# Shaping a minibinder against a phosphotransferase EIIA protein

The target is an EIIA 2 protein from the phosphoenolpyruvate-dependent sugar phosphotransferase system of Solobacterium, possibly just one domain of it.

Target sequence: MDEQYRYRRKETKMFAKELTIFTDKVYHDKYEAIEDIAHLPNEFVNNSDEYAKAVIARENVIATYIGYGIAIPHAISAAVNQAFVIYVKFLNGCPWANEDGEDRVDHMMMIGVPADKGSTQHLKILAELSKNLMHEDFREKFLNTKSPEESYELLKSIEKEMEA

Starting binder, a helical design of 72 residues: SEEEKEEKIKELIKKQDEFFNAIAEFLRIKHRMRKSNGSSSEDLKKLRKLLEKILRIGKKDYDEEYEKILKE

Computed backbone of the complex, before any changes:
């Protein structure tokens, strides 16, 4: 019974406290940041090199900077065994090259999605994150969190919207 | 059939990319307008077109959200 409940919550759960971080590390461009973060210990990634390459390949199609100091690098990859989101607040910012030049990113949500094409749940992640960021009241809270725990709690609220 | 499932998944992935890119462009324009303390007629036209695209690609449940976003 407890195992069944944990499995059901685990299947819809994609945010984790250990994947919600603030860092004062200095990155010189978005690729250095993506590479470093892709190699963090993460039970949902089978091959960090392959995952990082997939994220960079997607970023190179059209940059995932969305304004407001926010970027959402993401990939569908065979290197990912379960969907996840890594949230990073860059305390020193990260230079992020994009179609309009270079912007400072303070918030990164790096998404990984399995190549399993039979699941629609991974398609909802990007849509729900983007939809919430379109709302000014959520966006202001998101931009002004002061701890990884506060960021994690706010991101967890989005999971309820994805359980339908 | 498996072929029909694969085609539906490819179509959904394509819609996800289009949806994300439209939202990203919408937010970038809104952010630029706030930094410049104003809006141009062309920026407002772009925002309207992008929002219509977002609603067309996304879901019907965005109708109430559309009204809220326009008021901002």
């Amino acid at each position: 019974m407890d195992e069944q409940y944990r499995y059901r919550r685990k299947e819809t759960k994609m945010f984790a406290k250990e994947l919600t971080i603030f860092t004062d590390k200095v990155y010189h461009d978005k690729y250095e940041a993506i590479e470093d973060i892709a190699h963090l210990p993460n039970e949902f990634v089978n091959n960090s090199d392959e995952y990082a390459k997939a994220v960079i390949a997607r970023e190179n199609v059209i940059a995932t900077y969305i304004g407001y100091g926010i970027a959402i690098p993401h990939a569908i990859s065979a290197a990912v065994n379960q969907a996840f989101v890594i949230y990073v607040k860059f305390l020193n910012g990260c230079p992020w090259a994009n179609e309009d030049g270079e912007d400072r990113v303070d918030h990164m949500m790096m998404i990984g999605v399995p190549a399993d094409k039979g699941s629609t749940q991974h398609l909802k992640i990007l849509a729900e994150l983007s939809k919430n960021l379109m709302h000014e009241d959520f966006r202001e809270k998101f931009l002004n969190t002061k701890s990884p725990e506060e960021s994690y709690e706010l991101l967890k609220s989005i999971e309820k919207e994805m359980e339908a | 059939s498996e072929e029909e499932k694969e085609e539906k998944i490819k179509e959904l992935i394509k819609k996800q990319d289009e949806f994300f890119n439209a939202i990203a462009e919408f937010l970038r324009i809104k952010h630029r307008m706030r930094k410049s303390n104003g809006s141009s007629s062309e920026d407002l036209k772009k925002l309207r077109k992008l929002l219509e695209k977002i609603l067309r690609i996304g879901k019907k449940d965005y109708d109430e959200e559309y009204e809220k976003i326009l008021k901002e």

The site combines a loop bearing target T64, Y65, I66 and Y68 with a helical surface running from L123 to M134. Target R58 and the strand residues H74 and I76 lie nearby. The binder meets this surface mainly with its first helix.

All structures and binding changes here come from a predictive model, with nothing measured in the lab. Each mutant is built on, and compared with, the best design so far, called the incumbent.

## 1. H31→E

Binder H31 rests against target Y68 and hydrogen-bonds to its backbone. The mutant comes out about level in the prediction and is not kept. Glutamate preserves both interactions and also touches target G67, suggesting that the histidine ring is dispensable.

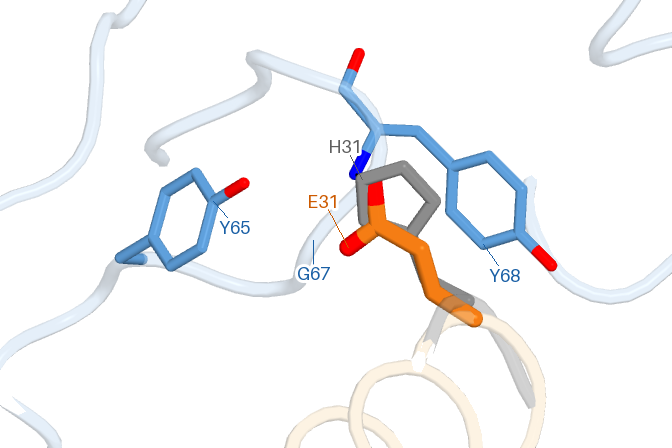
H31→E beside target Y65, G67 and Y68, with the old side chain in gray, the new one in orange and target residues in blue. Only one of the repeated predictions is pictured each time, with dashes for its possible hydrogen bonds; a bond that most other predictions lack is treated as absent in the text.

## 2. F20→Y and I23→N

Binder F20 nestles among target T64, I66, I72, H74 and L126, while binder I23 lies against target S130 and M134. By the model, this mutant is far less likely to bind, and the incumbent stays.

No reliable binding arrangement emerges. Both substitutions bring polar groups to a largely nonpolar surface, where shedding water is probably costly, but their effects cannot be separated.

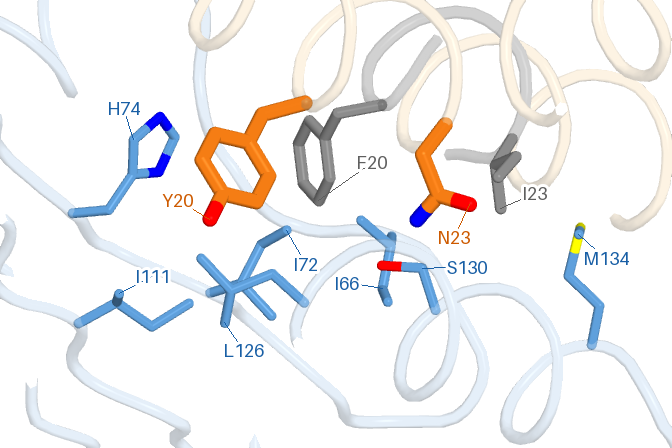
F20→Y and I23→N with target I66, I72, H74, L126, S130 and M134.

## 3. L12→Q, I23→H and D61→S

Binder L12 touches target L123, and binder I23 meets target S130 and M134. D61, in a binder loop, has no lasting partner on the target. The mutant falls behind in the prediction and is dropped.

The model cannot place it with confidence. Lost hydrophobic contact is a plausible cause, and position 23 has again become more polar, though any of the substitutions could be responsible.

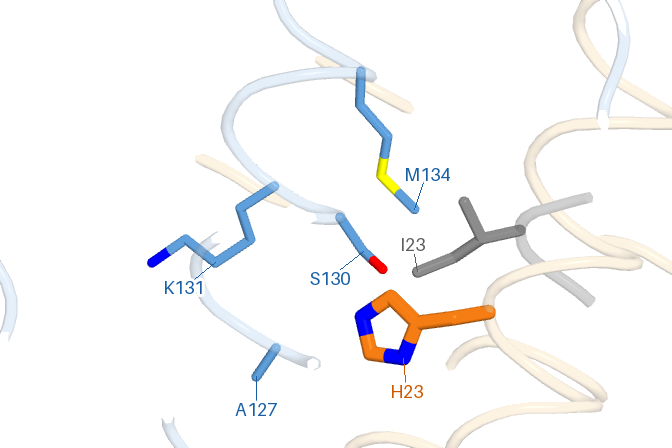
I23→H with target A127, S130, K131 and M134.

## 4. H31→E, E52→K and L55→D

Binder H31 contacts target Y68, whereas E52 and L55, on the binder's second helix, make no regular contact. The model finds binding about as likely as before, so the incumbent stands.

Binder E31 keeps the backbone hydrogen bond to target Y68 and adds one to Y65. Elsewhere, binder D17 bonds to target H74, and binder D63 to target T120 and Q121. Extra hydrogen bonds need not improve a design, perhaps because they replace bonds to water.

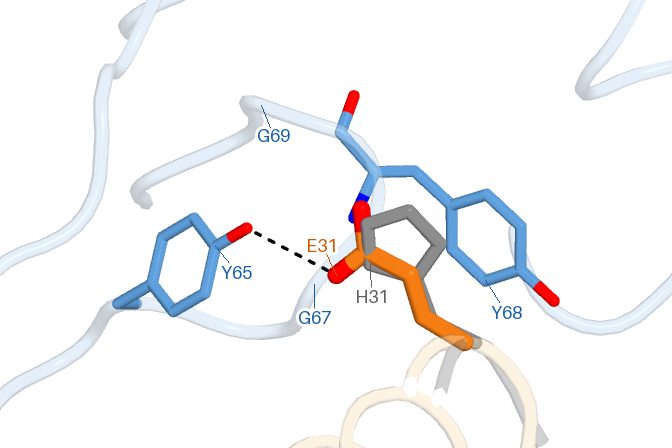
H31→E with target Y65, G67, Y68 and G69.

## 5. I13→N and Q16→M

Binder I13 leans on target I76, and binder Q16 on target L123 and L126. This pair comes out behind in the prediction and is discarded.

Its position on the target is uncertain. Asparagine may be a poor partner for nonpolar I76, and methionine gives up glutamine's hydrogen-bonding amide. Either could matter.

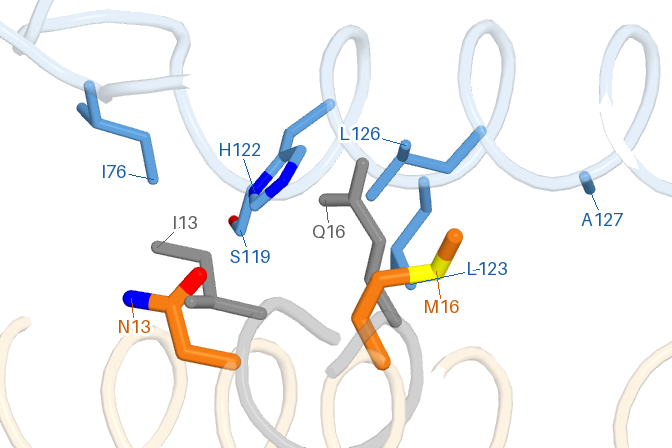
I13→N and Q16→M with target I76, H122, L123, L126 and A127.

## 6. A24→E

The methyl group of binder A24 sits against target I66. With glutamate there, the design is less likely to bind, by the model, and alanine stays.

There is no dependable structure to inspect, but the loss belongs to this single substitution. A longer, charged side chain probably fits badly so close to a hydrophobic residue.

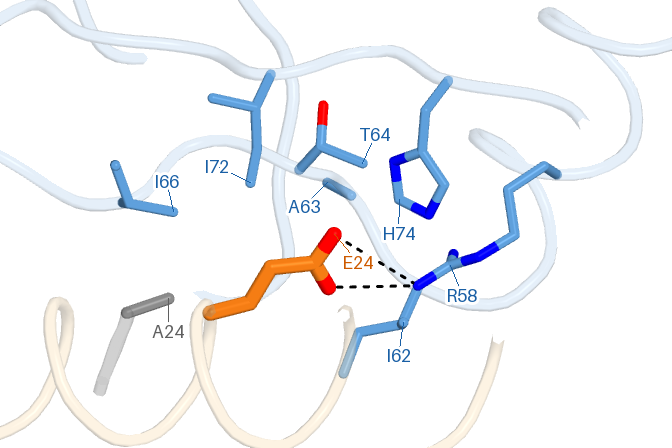
A24→E with target R58, T64, I66, I72 and H74.

## 7. H31→F and E72→Q

Binder H31 contacts target Y68 and bonds to its backbone. The binder's terminal E72 bonds to the backbone of target E136, close to that residue's like charge. The prediction puts the mutant far behind, and neither substitution is kept.

The model settles on no trustworthy placement. Unlike histidine or glutamate, phenylalanine has no side-chain group to bond with the Y68 backbone. That may explain the loss, although E72→Q could contribute.

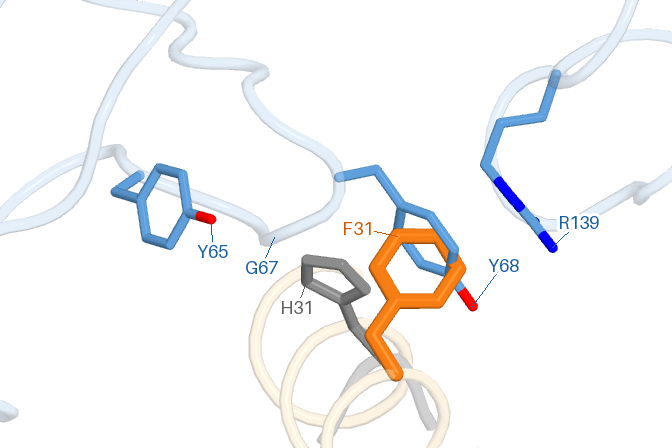
H31→F, with the mutant laid onto the earlier design's pose, near target Y65, G67, Y68 and R139.

## 8. R34→E

Binder R34 touches target Y68 and lies near target R139, another positive charge. The mutant comes out ahead in the prediction and becomes the incumbent.

Binder E34 still lies against Y68 and now hydrogen-bonds to it. The gain probably reflects this bond and relief from charge repulsion. No salt bridge to R139 appears in this structure.

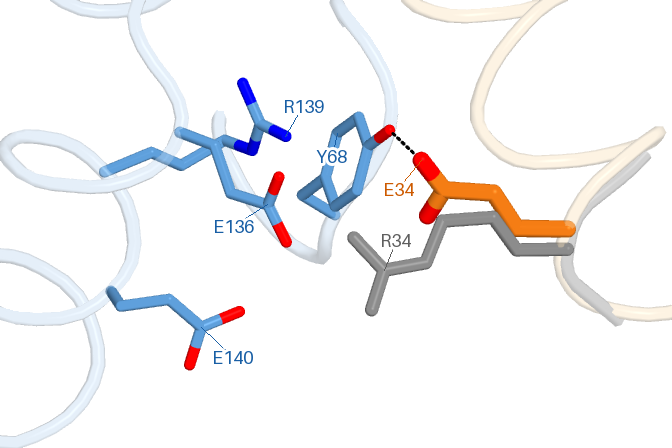
R34→E with target Y68, E136, R139 and E140.

## 9. D17→E and L51→K

Binder D17 forms a salt bridge with target R58, while binder L51 only grazes target M134. By the model, the mutant is more likely to bind, and both substitutions are carried forward.

Binder E17 keeps the salt bridge and also touches and hydrogen-bonds to target H74. Binder K51 has no consistent partner. Farther off, binder D63 pairs with target K124, and binder Y66 contacts target G118. Glutamate's extra methylene plausibly lets it span R58 and H74, but its effect is not isolated from that of L51→K.

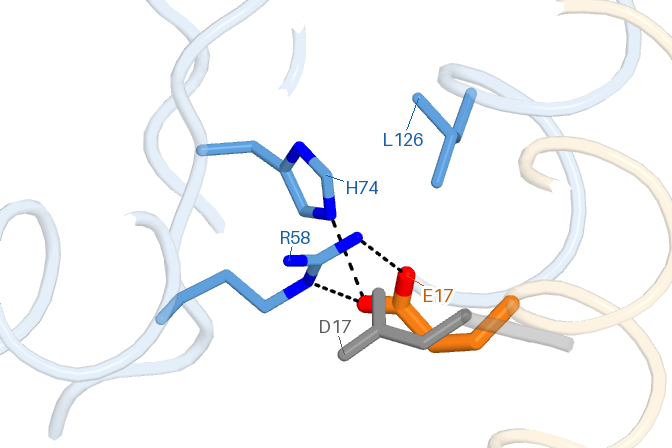
D17→E with target R58, H74 and L126.

## 10. L12→F, F20→I and R28→I

Binder L12 touches target L123, and binder F20 fills the pocket around target I66, I72 and L126. Binder R28 lies along target Y65 and I66, bonding to the Y65 backbone and forming a salt bridge with target D100. This combination lands far behind in the prediction and is set aside.

Binder F12 now meets target T120, and binder I20 reaches only target L126. Binder I28 keeps its packing but loses the polar interactions. An underfilled pocket and the missing arginine bonds are both credible causes.

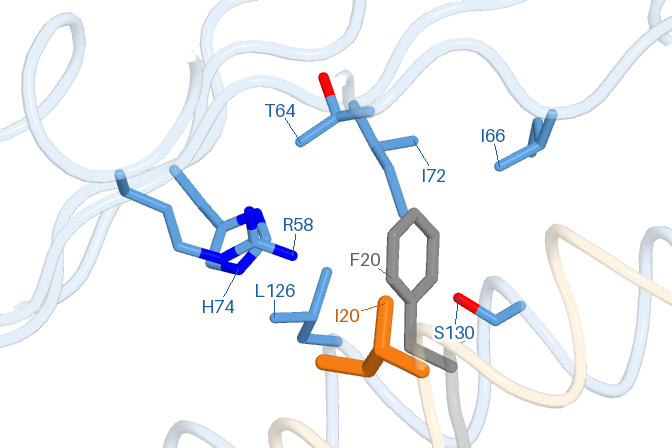
F20→I with target T64, I66, I72, H74 and L126.

## 11. I9→M

Binder I9 just brushes target K117. The predicted chance of binding hardly moves, leaving the incumbent in place. Methionine reaches target T120, while binder Y66 loses contact with target G118 and S119, so the changes may offset each other.

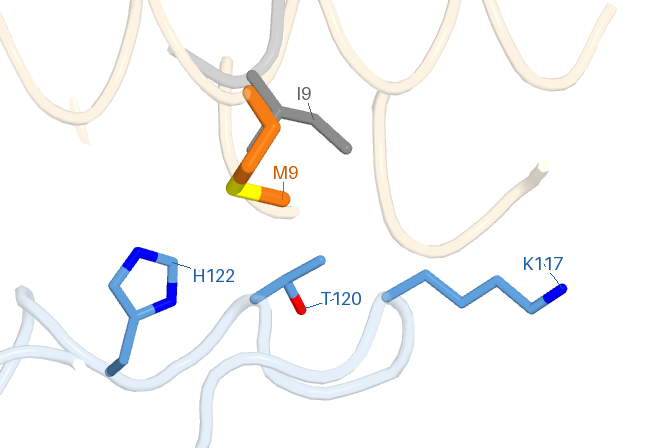
I9→M with target K117, T120 and H122.

## 12. I57→L

I57, on the binder's second helix, has no sustained contact with the target. The model rates the mutant more likely to bind, making it the new incumbent.

Leucine makes no steady contact either. Binder E17 gains contact with target L123, and binder Y66 trades target G118 for H122. A subtle adjustment of helix packing is possible, but the contacts do not clearly explain the gain.

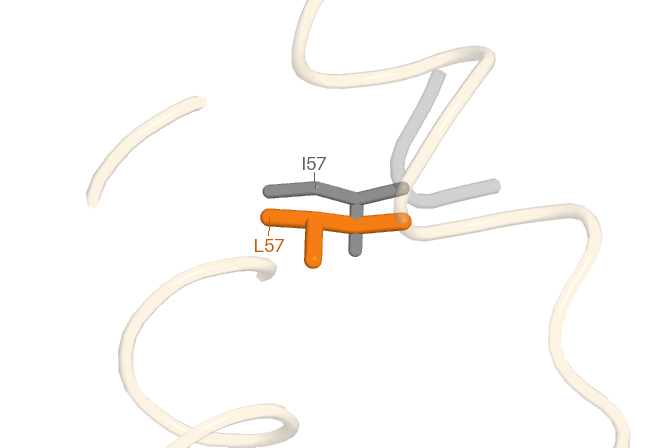
I57→L, with no target residue close enough to be drawn.

## 13. F20→M

The ring of binder F20 is surrounded by target T64, I66, I72, H74 and L126. Replacing it leaves the design far less likely to bind, by the model, so phenylalanine remains.

Methionine retains only H74 and L126. Binder I13 and E17 also lose packing, and new interactions, including a salt bridge from binder E34 to target R139, do not compensate. This mutant isolates the importance of position 20. Hydrophobicity alone seems insufficient: the pocket appears to favor a broad, nonpolar ring, which also fits the mutants containing isoleucine or tyrosine.

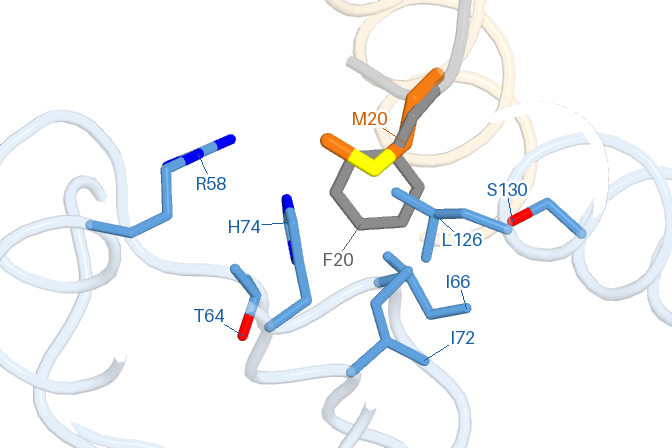
F20→M with target T64, I66, I72, H74 and L126.

## 14. L70→E

L70, on the binder's third helix, makes glancing contact with target S119. Mutant and incumbent are roughly tied in the prediction, and leucine is retained. Glutamate only skims target K117 and G118, suggesting that this peripheral position contributes little with either side chain.

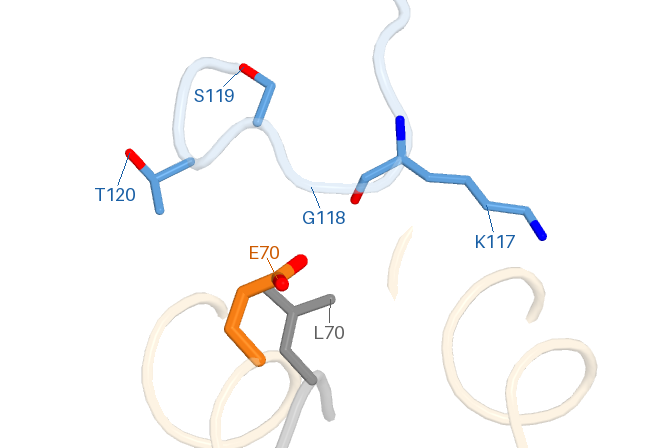
L70→E with target K117, G118, S119 and T120.

## 15. E17→Q, H31→W and E34→F

Binder E17 bridges target R58 and H74 and touches L123. Binder H31 and E34 both contact and hydrogen-bond to target Y68, with H31 also against G67. The mutant comes out far behind in the prediction and goes no further.

Its placement is too uncertain to read contacts from. Glutamine removes the charge that pairs with R58, and bulky aromatics may disrupt the bonding around Y68. This echoes the mutant containing H31→F, though neither isolates position 31.

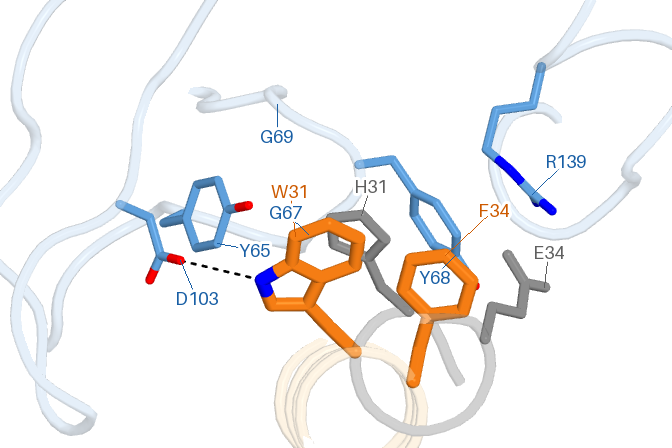
H31→W and E34→F with target Y65, G67, Y68 and R139.

## 16. S39→A, L55→N and K60→I

Binder S39 and K60 lie in loops and L55 in the second helix, all without persistent target contacts. Binding becomes more likely, by the model, and all three substitutions are kept.

The new residues do not engage the target either, so direct contacts cannot explain the result. An effect on the binder's own fold is possible, but no single substitution can be credited.

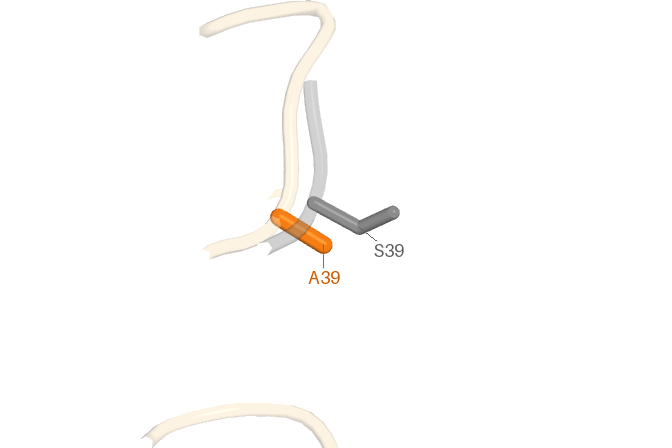
S39→A, with no target residue near enough to be shown.

## The resulting design

The best design carries D17→E, R34→E, S39→A, L51→K, L55→N, I57→L and K60→I. It comes out far ahead of the start in the prediction, with a confidently modelled interface.

Final sequence: SEEEKEEKIKELIKKQEEFFNAIAEFLRIKHRMEKSNGASSEDLKKLRKLKEKINRLGKIDYDEEYEKILKE

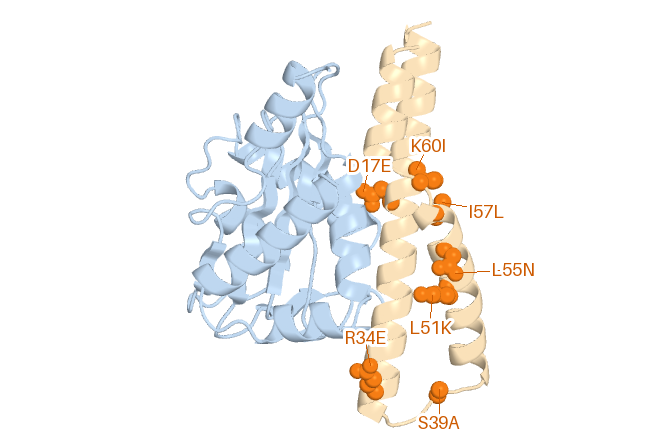
The whole final complex, with the target in pale blue, the binder in pale orange and side chains that differ from the start as orange spheres.

## What this target wants from a binder

The predictions favor a helix with a hydrophobic center. The clearest preference is for phenylalanine at binder position 20, among target T64, I66, I72, H74 and L126. Beside it, alanine at position 24 suits target I66. Binder I23, F26 and L27 cover target M134, and binder I13 meets target I76, although none of these is tested alone.

Around that center, the model favors matched polar groups. Glutamate at binder position 17 spans target R58 and H74, and arginine at 28 reaches target Y65 and D100, with the evidence for both coming from combined substitutions. Histidine or glutamate at binder position 31 bonds to the target Y68 backbone, and glutamate at 34 is preferred to arginine near target R139.

The predictions argue against replacing binder F20, putting glutamate at 24 or leaving a positive charge at 34. More tentatively, they disfavor polar residues at 23 and large hydrophobic rings at 31. Binder positions 9 and 70 tolerate the substitutions tried, while positions away from the interface can improve predicted binding for reasons the contacts do not reveal.